Substitutions in a minibinder against a polymerase nucleotidyl transferase domain

The target was a protein containing a polymerase nucleotidyl transferase domain. Its binding site spanned helices, strands and loops, mixing hydrophobic side chains with many charged ones. The binder was a helical chain of 65 residues. All structures and binding effects described here, however plausible, were computed rather than measured.

Target sequence: MNKKNKPGHKQIIQRIVEKIKNNYNPEKIILFGSYAWGNPTKDSDIDLFIVKDTDEKPGDRQISVREILDEENALFALEPLIYTPEETEKRLKLGDGFIKKIFDKGVVVYG

Starting binder sequence: MSKEEAIKAFEKELDKDVKELKRLKKENISAYYDLMKSVFRNIYSFARKYKIEKEILYKYLRKIN

Here is the predicted structure of the unmutated complex.
Amino acid sequence: MNKKNKPGHKQIIQRIVEKIKNNYNPEKIILFGSYAWGNPTKDSDIDLFIVKDTDEKPGDRQISVREILDEENALFALEPLIYTPEETEKRLKLGDGFIKKIFDKGVVVYG
Amino acid sequence: MSKEEAIKAFEKELDKDVKELKRLKKENISAYYDLMKSVFRNIYSFARKYKIEKEILYKYLRKIN
């Protein structure tokens, strides 16, 4: 019929990114995993890497983002990786293959 | 099983997961991330099933990281 009847995951990802951008004010958001370099299904996780300059402990970062995304978390398994700029730089300098792949092949959706 | 017994059982399993997450965080970030997602999903499913209050949910979330 039209794009209205298609899976809305691209629009849902855009909504998620806008909410995080506007309410958490991160430095960067990178989409990775199936939606960036794989063949996602409607059951696929939405994998986000967030760079946020913050003094929050890791658990509190997760709570902050969950408060912003409470409705979307109920519909999708949204468990972002949330690192500070210093934590991110440290992992990249150590040659972390997983973090490197996120930065090399991920899709920067903000920042 | 009562709600209280279910909570105790869940907390025992969560404690095991937290130990494994701490180990994987040092050894294998990819495996850490996969387990973290699974554990978060389990916390939400448990909280939804047993109508766990938001304050208690946050207590569990803070144990992960």

The binder's second helix faced target D45, D47, R66 and E79, and its third lay along target D60, I63 and E67. The loop after its first helix reached target R91 and F98. This starting sequence served as the working design until a variant surpassed it.

Once the binder took S to G at position 30, F to Y at position 40 and N to Q at position 65, the predicted interaction was undermined. Glycine nearly lost the loop's contact with target F98, and Y40 no longer rested against target Q62. The longer Q65 reached target K57, P58 and G59, apparently without compensating. No single substitution could be blamed.

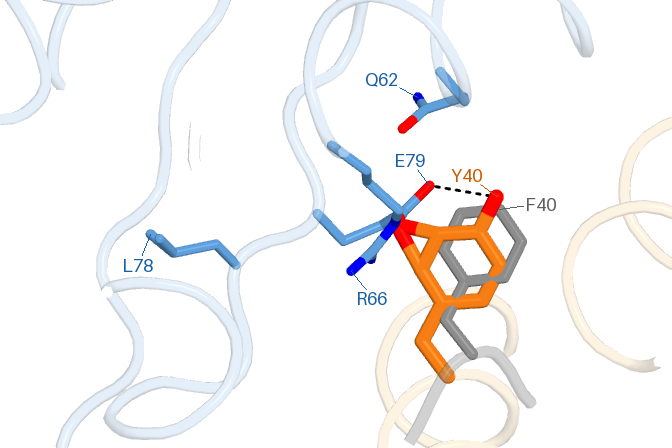
F to Y at position 40 near target Q62, R66 and E79, with the old side chain gray, the new one orange and target residues blue. In every panel, a dashed line is a polar contact in that particular model; the discussion ignores those that don't recur across predictions.

With Y to W at position 32, M to L at position 36 and K to A at position 54, affinity was expected to fall. The larger W32 settled against target L81, but L36 lost methionine's contact with target E79, and alanine removed the salt bridge to target E67. Those losses in the second and third helices may have outweighed the gain.

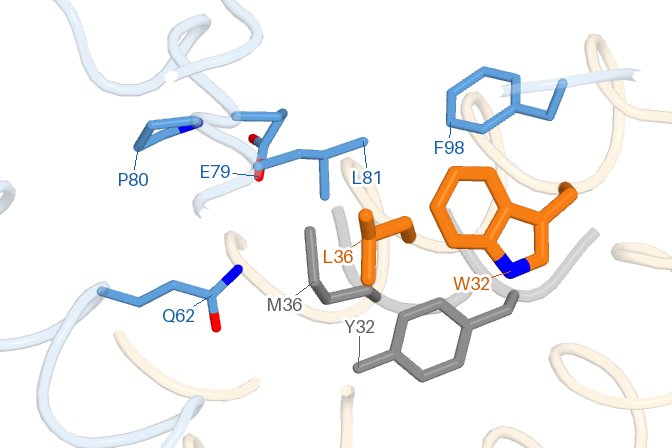
M to L at position 36 and Y to W at position 32, with target E79, L81 and F98.

In a word, the prediction for M to V at position 36, K to R at position 37 and F to Y at position 40 was neutral. The binder shifted, and V36 lost touch with the target. R37 paired with target D47 but not D45, while Y40 kept only target Q62. New contacts from binder Y33 to target D96 and I99 perhaps balanced the losses.

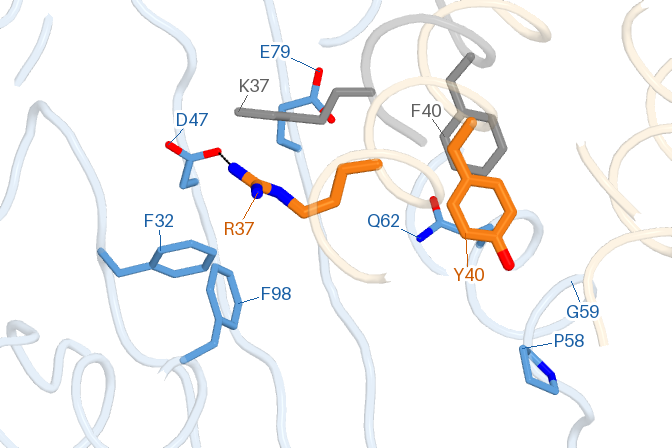
K to R at position 37 and F to Y at position 40, with target F32, D47, Q62 and E79.

The variant with R to N at position 62 was predicted to associate far less readily than the working design. This third-helix arginine had formed a salt bridge with target D60 and lain against I63. Asparagine has neither its charge nor its reach, which probably mattered, although the variant could not be placed reliably enough to read its contacts.

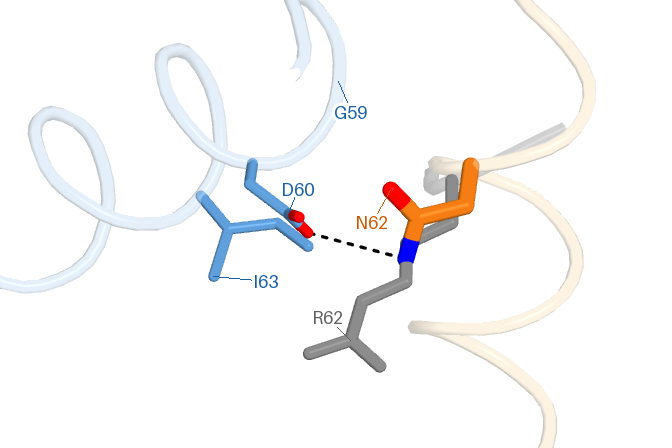
R to N at position 62, with target G59, D60 and I63.

M to K at position 36 had little effect on modelled binding. Lysine turned a packing contact with target E79 into a salt bridge, a natural match for an acid. Meanwhile binder I29 and S30 left target F98, so the new pairing may have been offset elsewhere. The substitution was not kept.

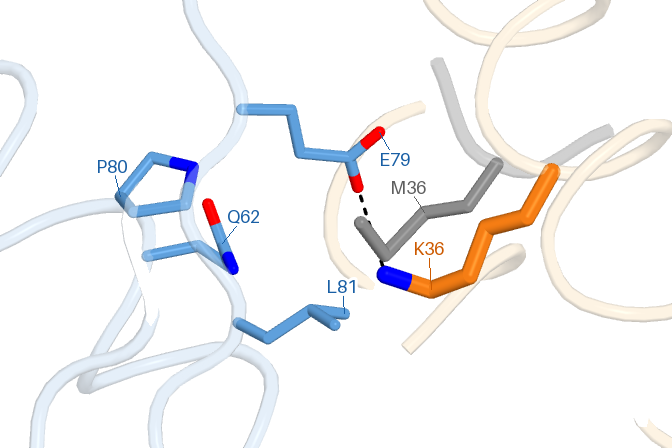
M to K at position 36, with target Q62, E79, P80 and L81.

In silico, S to D at position 30 lowered affinity. Both side chains lay against target F98, so the contacts did not explain the decline. One possibility was the cost of holding a carboxylate, which prefers water, beside an aromatic ring.

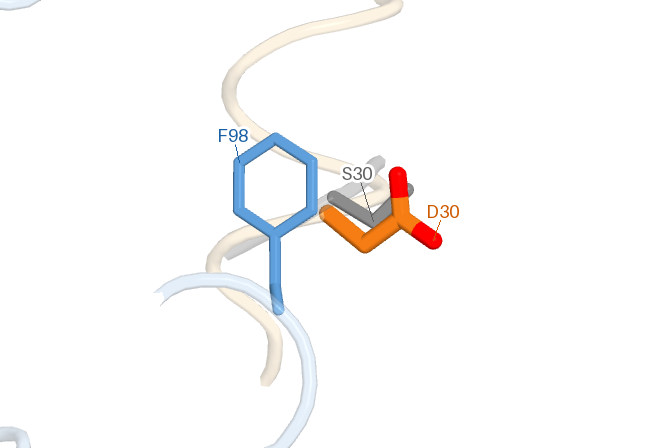
S to D at position 30, with target F98.

Once F to Y at position 40 was made alone, the predicted interaction was preserved. Tyrosine added a hydrogen bond to target R66 and touched A77, while leaving Q62. Binder Y44 stopped packing against target R66, and binder R62 lost its salt bridge to target D60. The hydroxyl seemed to redistribute contacts without a net benefit, and phenylalanine stayed.

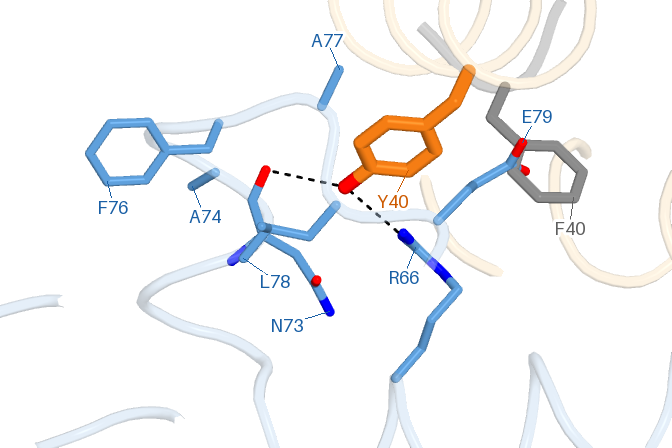
F to Y at position 40, with target R66, A77 and E79.

When the binder carried F to Y at position 40, Y to M at position 44 and Y to M at position 58, expected affinity held steady. M44 only grazed target R66, and M58 kept target I63 but lost E67. Both tyrosine hydrogen bonds therefore appeared dispensable here, perhaps because Y40 bonded to target R66 and binder L57 and L61 gained packing.

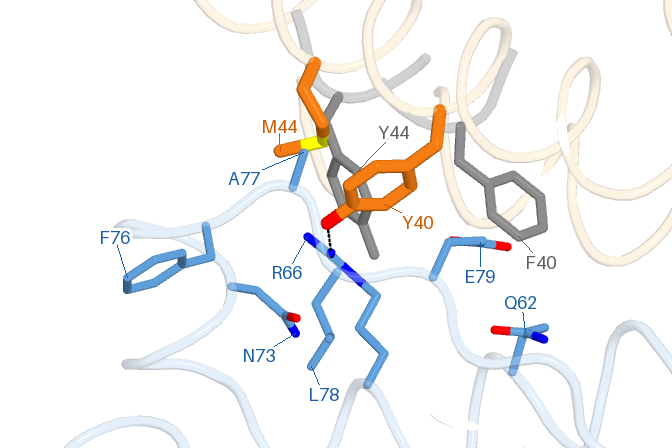
F to Y at position 40 and Y to M at position 44, with target R66, A77 and E79.

For K to F at position 25, M to L at position 36 and E to Q at position 55, the computed verdict was better. In the first helix, K25 had offered only a backbone hydrogen bond to target R91. F25 bonded through its backbone to target Y83 and packed against P58, Y83 and E87, where proline and tyrosine make good partners for a ring. L36 met target Q62 instead of E79, and Q55, now uncharged, reached the acidic target E67. Credit could not be divided, and all three substitutions entered the working design.

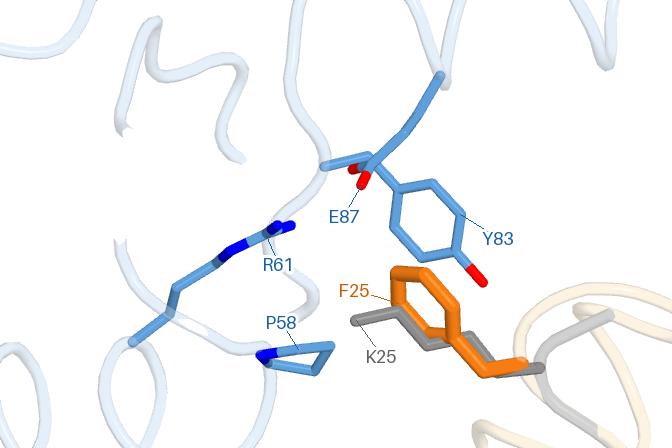
K to F at position 25, with the old binder laid onto the new pose and target P58, Y83 and E87.

With Y to F at position 32, the binder was modelled as associating less readily. Removing just a hydroxyl ended this second-helix residue's contact with target L81, and binder F25 lost its hold on target P58 and E87. The tyrosine may have helped seat the neighbouring first helix.

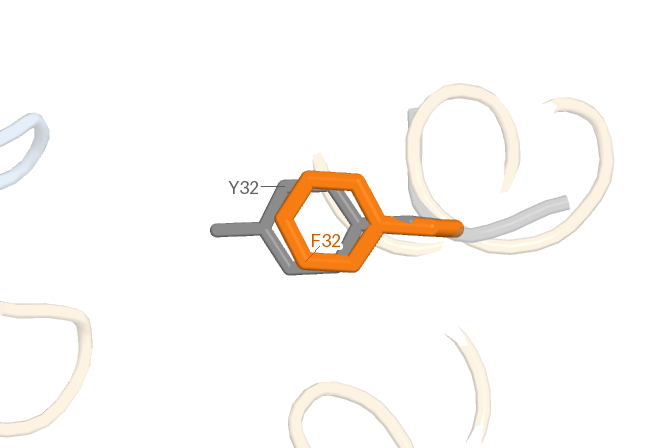
Y to F at position 32, with the old binder laid onto the new pose and no target residue close enough to draw.

L to M at position 61 left predicted binding essentially unchanged. Leucine had only brushed target G59 and I63, whereas the longer, flexible methionine lay against Q62, I63 and R66. Binder F40 lost target R66 while regaining E79, suggesting a rearrangement of packing more than a gain. Leucine was retained.

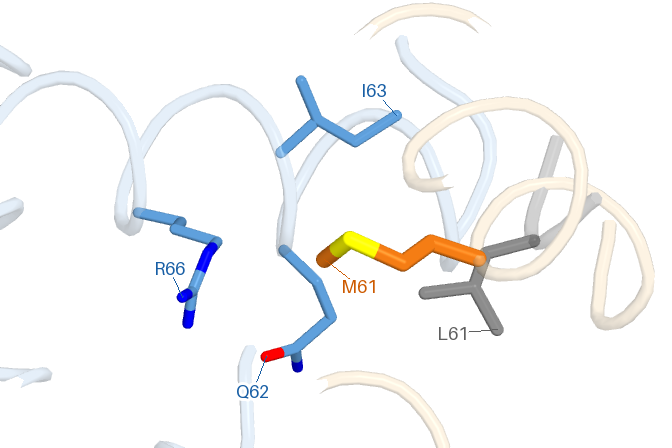
L to M at position 61, with target Q62, I63 and R66.

In the calculations, I to K at position 29 sharply lowered affinity. This loop isoleucine had sat among target L81, Y83, F98 and I99. Lysine hydrogen-bonded to target Y83, but brought a positive charge into largely hydrophobic surroundings beside target R91. That mismatch probably hurt, and the backbone hydrogen bonds of binder F25 and K26 also disappeared.

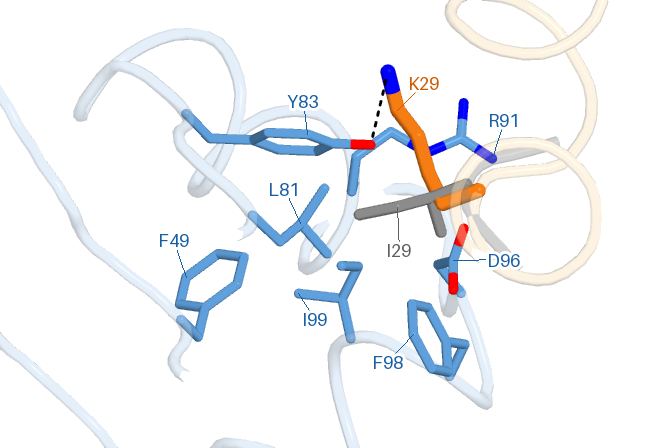
I to K at position 29, with target Y83, R91, F98 and I99.

Once K to H at position 37 was introduced, the modelled interaction weakened. Histidine still touched target E79 but lost the salt bridges to D45 and D47. Being shorter and mostly uncharged, it seemed a poor partner for this acidic cluster, where arginine had earlier kept a salt bridge.

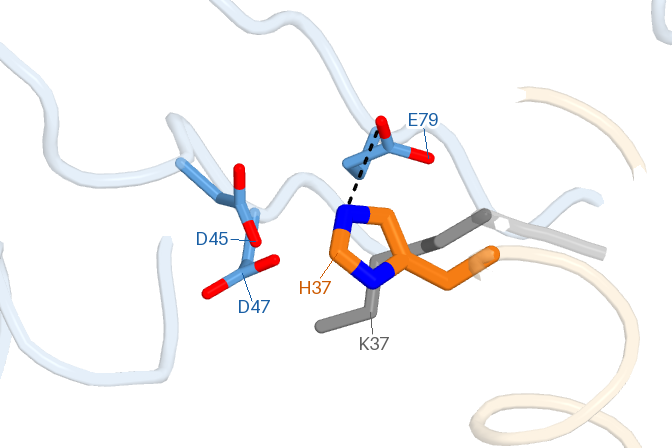
K to H at position 37, with target D45, D47 and E79.

With D to E at position 15, affinity was expected to rise, and this variant became the working design. Neither first-helix residue made a lasting target contact. Elsewhere, binder Q55 gained a hydrogen bond to target E67 and binder I64 met target P58. Glutamate generally favors helices more than aspartate does, so the benefit may have been indirect, but the contacts did not establish a cause.

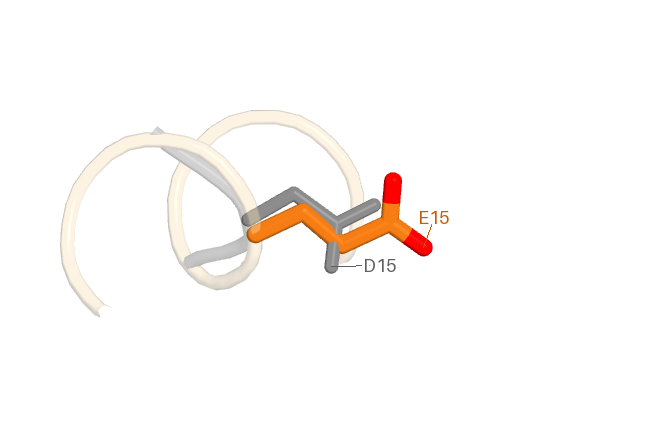
D to E at position 15, with no target residue close enough to draw.

The prediction for I to F at position 29, Y to K at position 32 and Y to H at position 58 came down to one word, worse. The binder moved, F29 left the hydrophobic patch, and binder F25 lost target P58 and Y83. K32 gave up target L81 and approached target K90, a likely source of repulsion. H58 kept target I63 and E67, pointing tentatively to the other substitutions as the trouble.

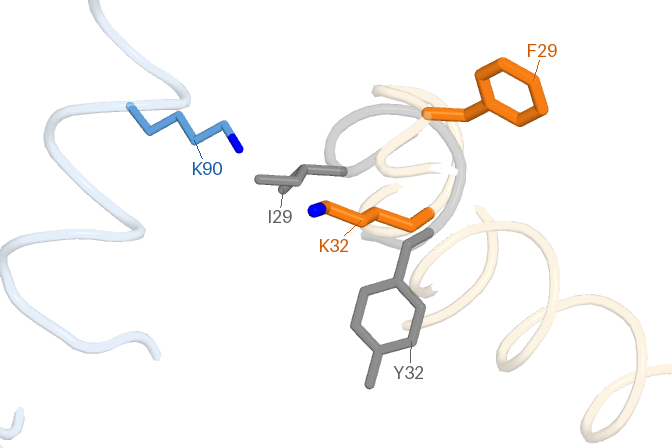
I to F at position 29 and Y to K at position 32, with the old binder laid onto the new pose and target K90.

The variant with F to L at position 25 was predicted to associate about as readily as the working design. Leucine kept target P58, lost Y83 and E87, and made its backbone hydrogen bond to R91. A smaller hydrophobic side chain thus appeared sufficient, but it offered no advantage and F25 remained.

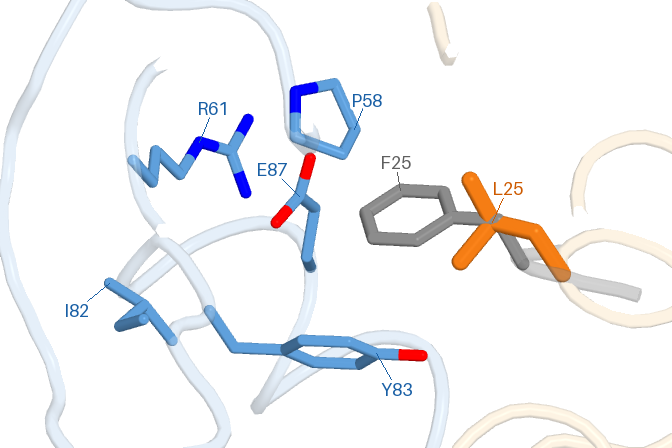
F to L at position 25, with target P58, Y83 and E87.

F to E at position 40 greatly weakened computed binding. Glutamate formed a salt bridge with target R66, but gave up the ring's packing on Q62 and R66 and came close to the like-charged target E79. Binder Y44 also lost its hydrogen bond to target R66. Since tyrosine had been tolerated, lost aromatic surface and charge repulsion were plausible causes.

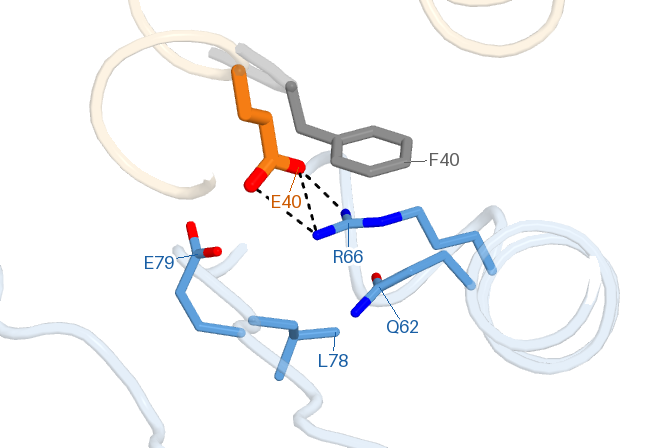
F to E at position 40, with target Q62, R66 and E79.

In silico, I to S at position 29 raised affinity, and the substitution was kept. Serine abandoned the contacts with target Y83, R91, F98 and I99, and binder K37 lost target D47. At the other end, binder L61 packed against target I63, binder R62 paired with target E67, and the backbone of binder N65 bonded to target K57. A small, neutral loop residue may have let the third helix settle closer. Lysine's earlier penalty was therefore unlikely to reflect the loss of isoleucine alone.

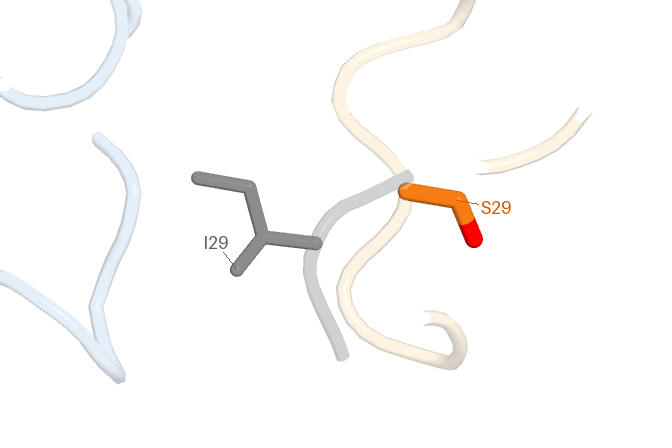
I to S at position 29, with the old binder laid onto the new pose and no target residue close enough to draw.

This variant was the best overall, predicted to bind far better than the start through a confidently modelled interface. It carried D to E at position 15, K to F at position 25, I to S at position 29, M to L at position 36 and E to Q at position 55.

Final binder sequence: MSKEEAIKAFEKELEKDVKELKRLFKENSSAYYDLLKSVFRNIYSFARKYKIEKQILYKYLRKIN

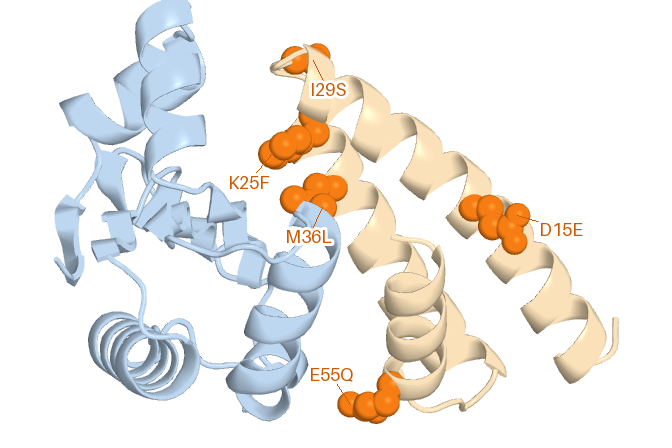
The final complex, with the target pale blue, the binder pale orange and side chains differing from the start as orange spheres.

The predictions favored long, positive binder side chains facing the target's acids: K37 and R41 toward D45 and E79, and R62 toward D60 and E67. They favored an uncharged aromatic at binder position 40 against target Q62 and R66, tyrosine at 32 against target L81, and phenylalanine or leucine at 25 against target P58. Binder Y33 lay among target F32, D47, E79, L81 and F98, though it was never substituted, so its importance was inferred from contacts alone.

Serine at binder position 29 and glutamate at 15 were preferred despite making no lasting contact, while positions 36, 44, 58 and 61 tolerated some alternatives. The predictions argued against lysine at 29, acids at 30 or 40, phenylalanine at 32, and shorter, less basic residues at 37 or 62. A new hydrogen bond or salt bridge was no assurance of a predicted gain, especially when it put a charge beside a like charge or displaced packing.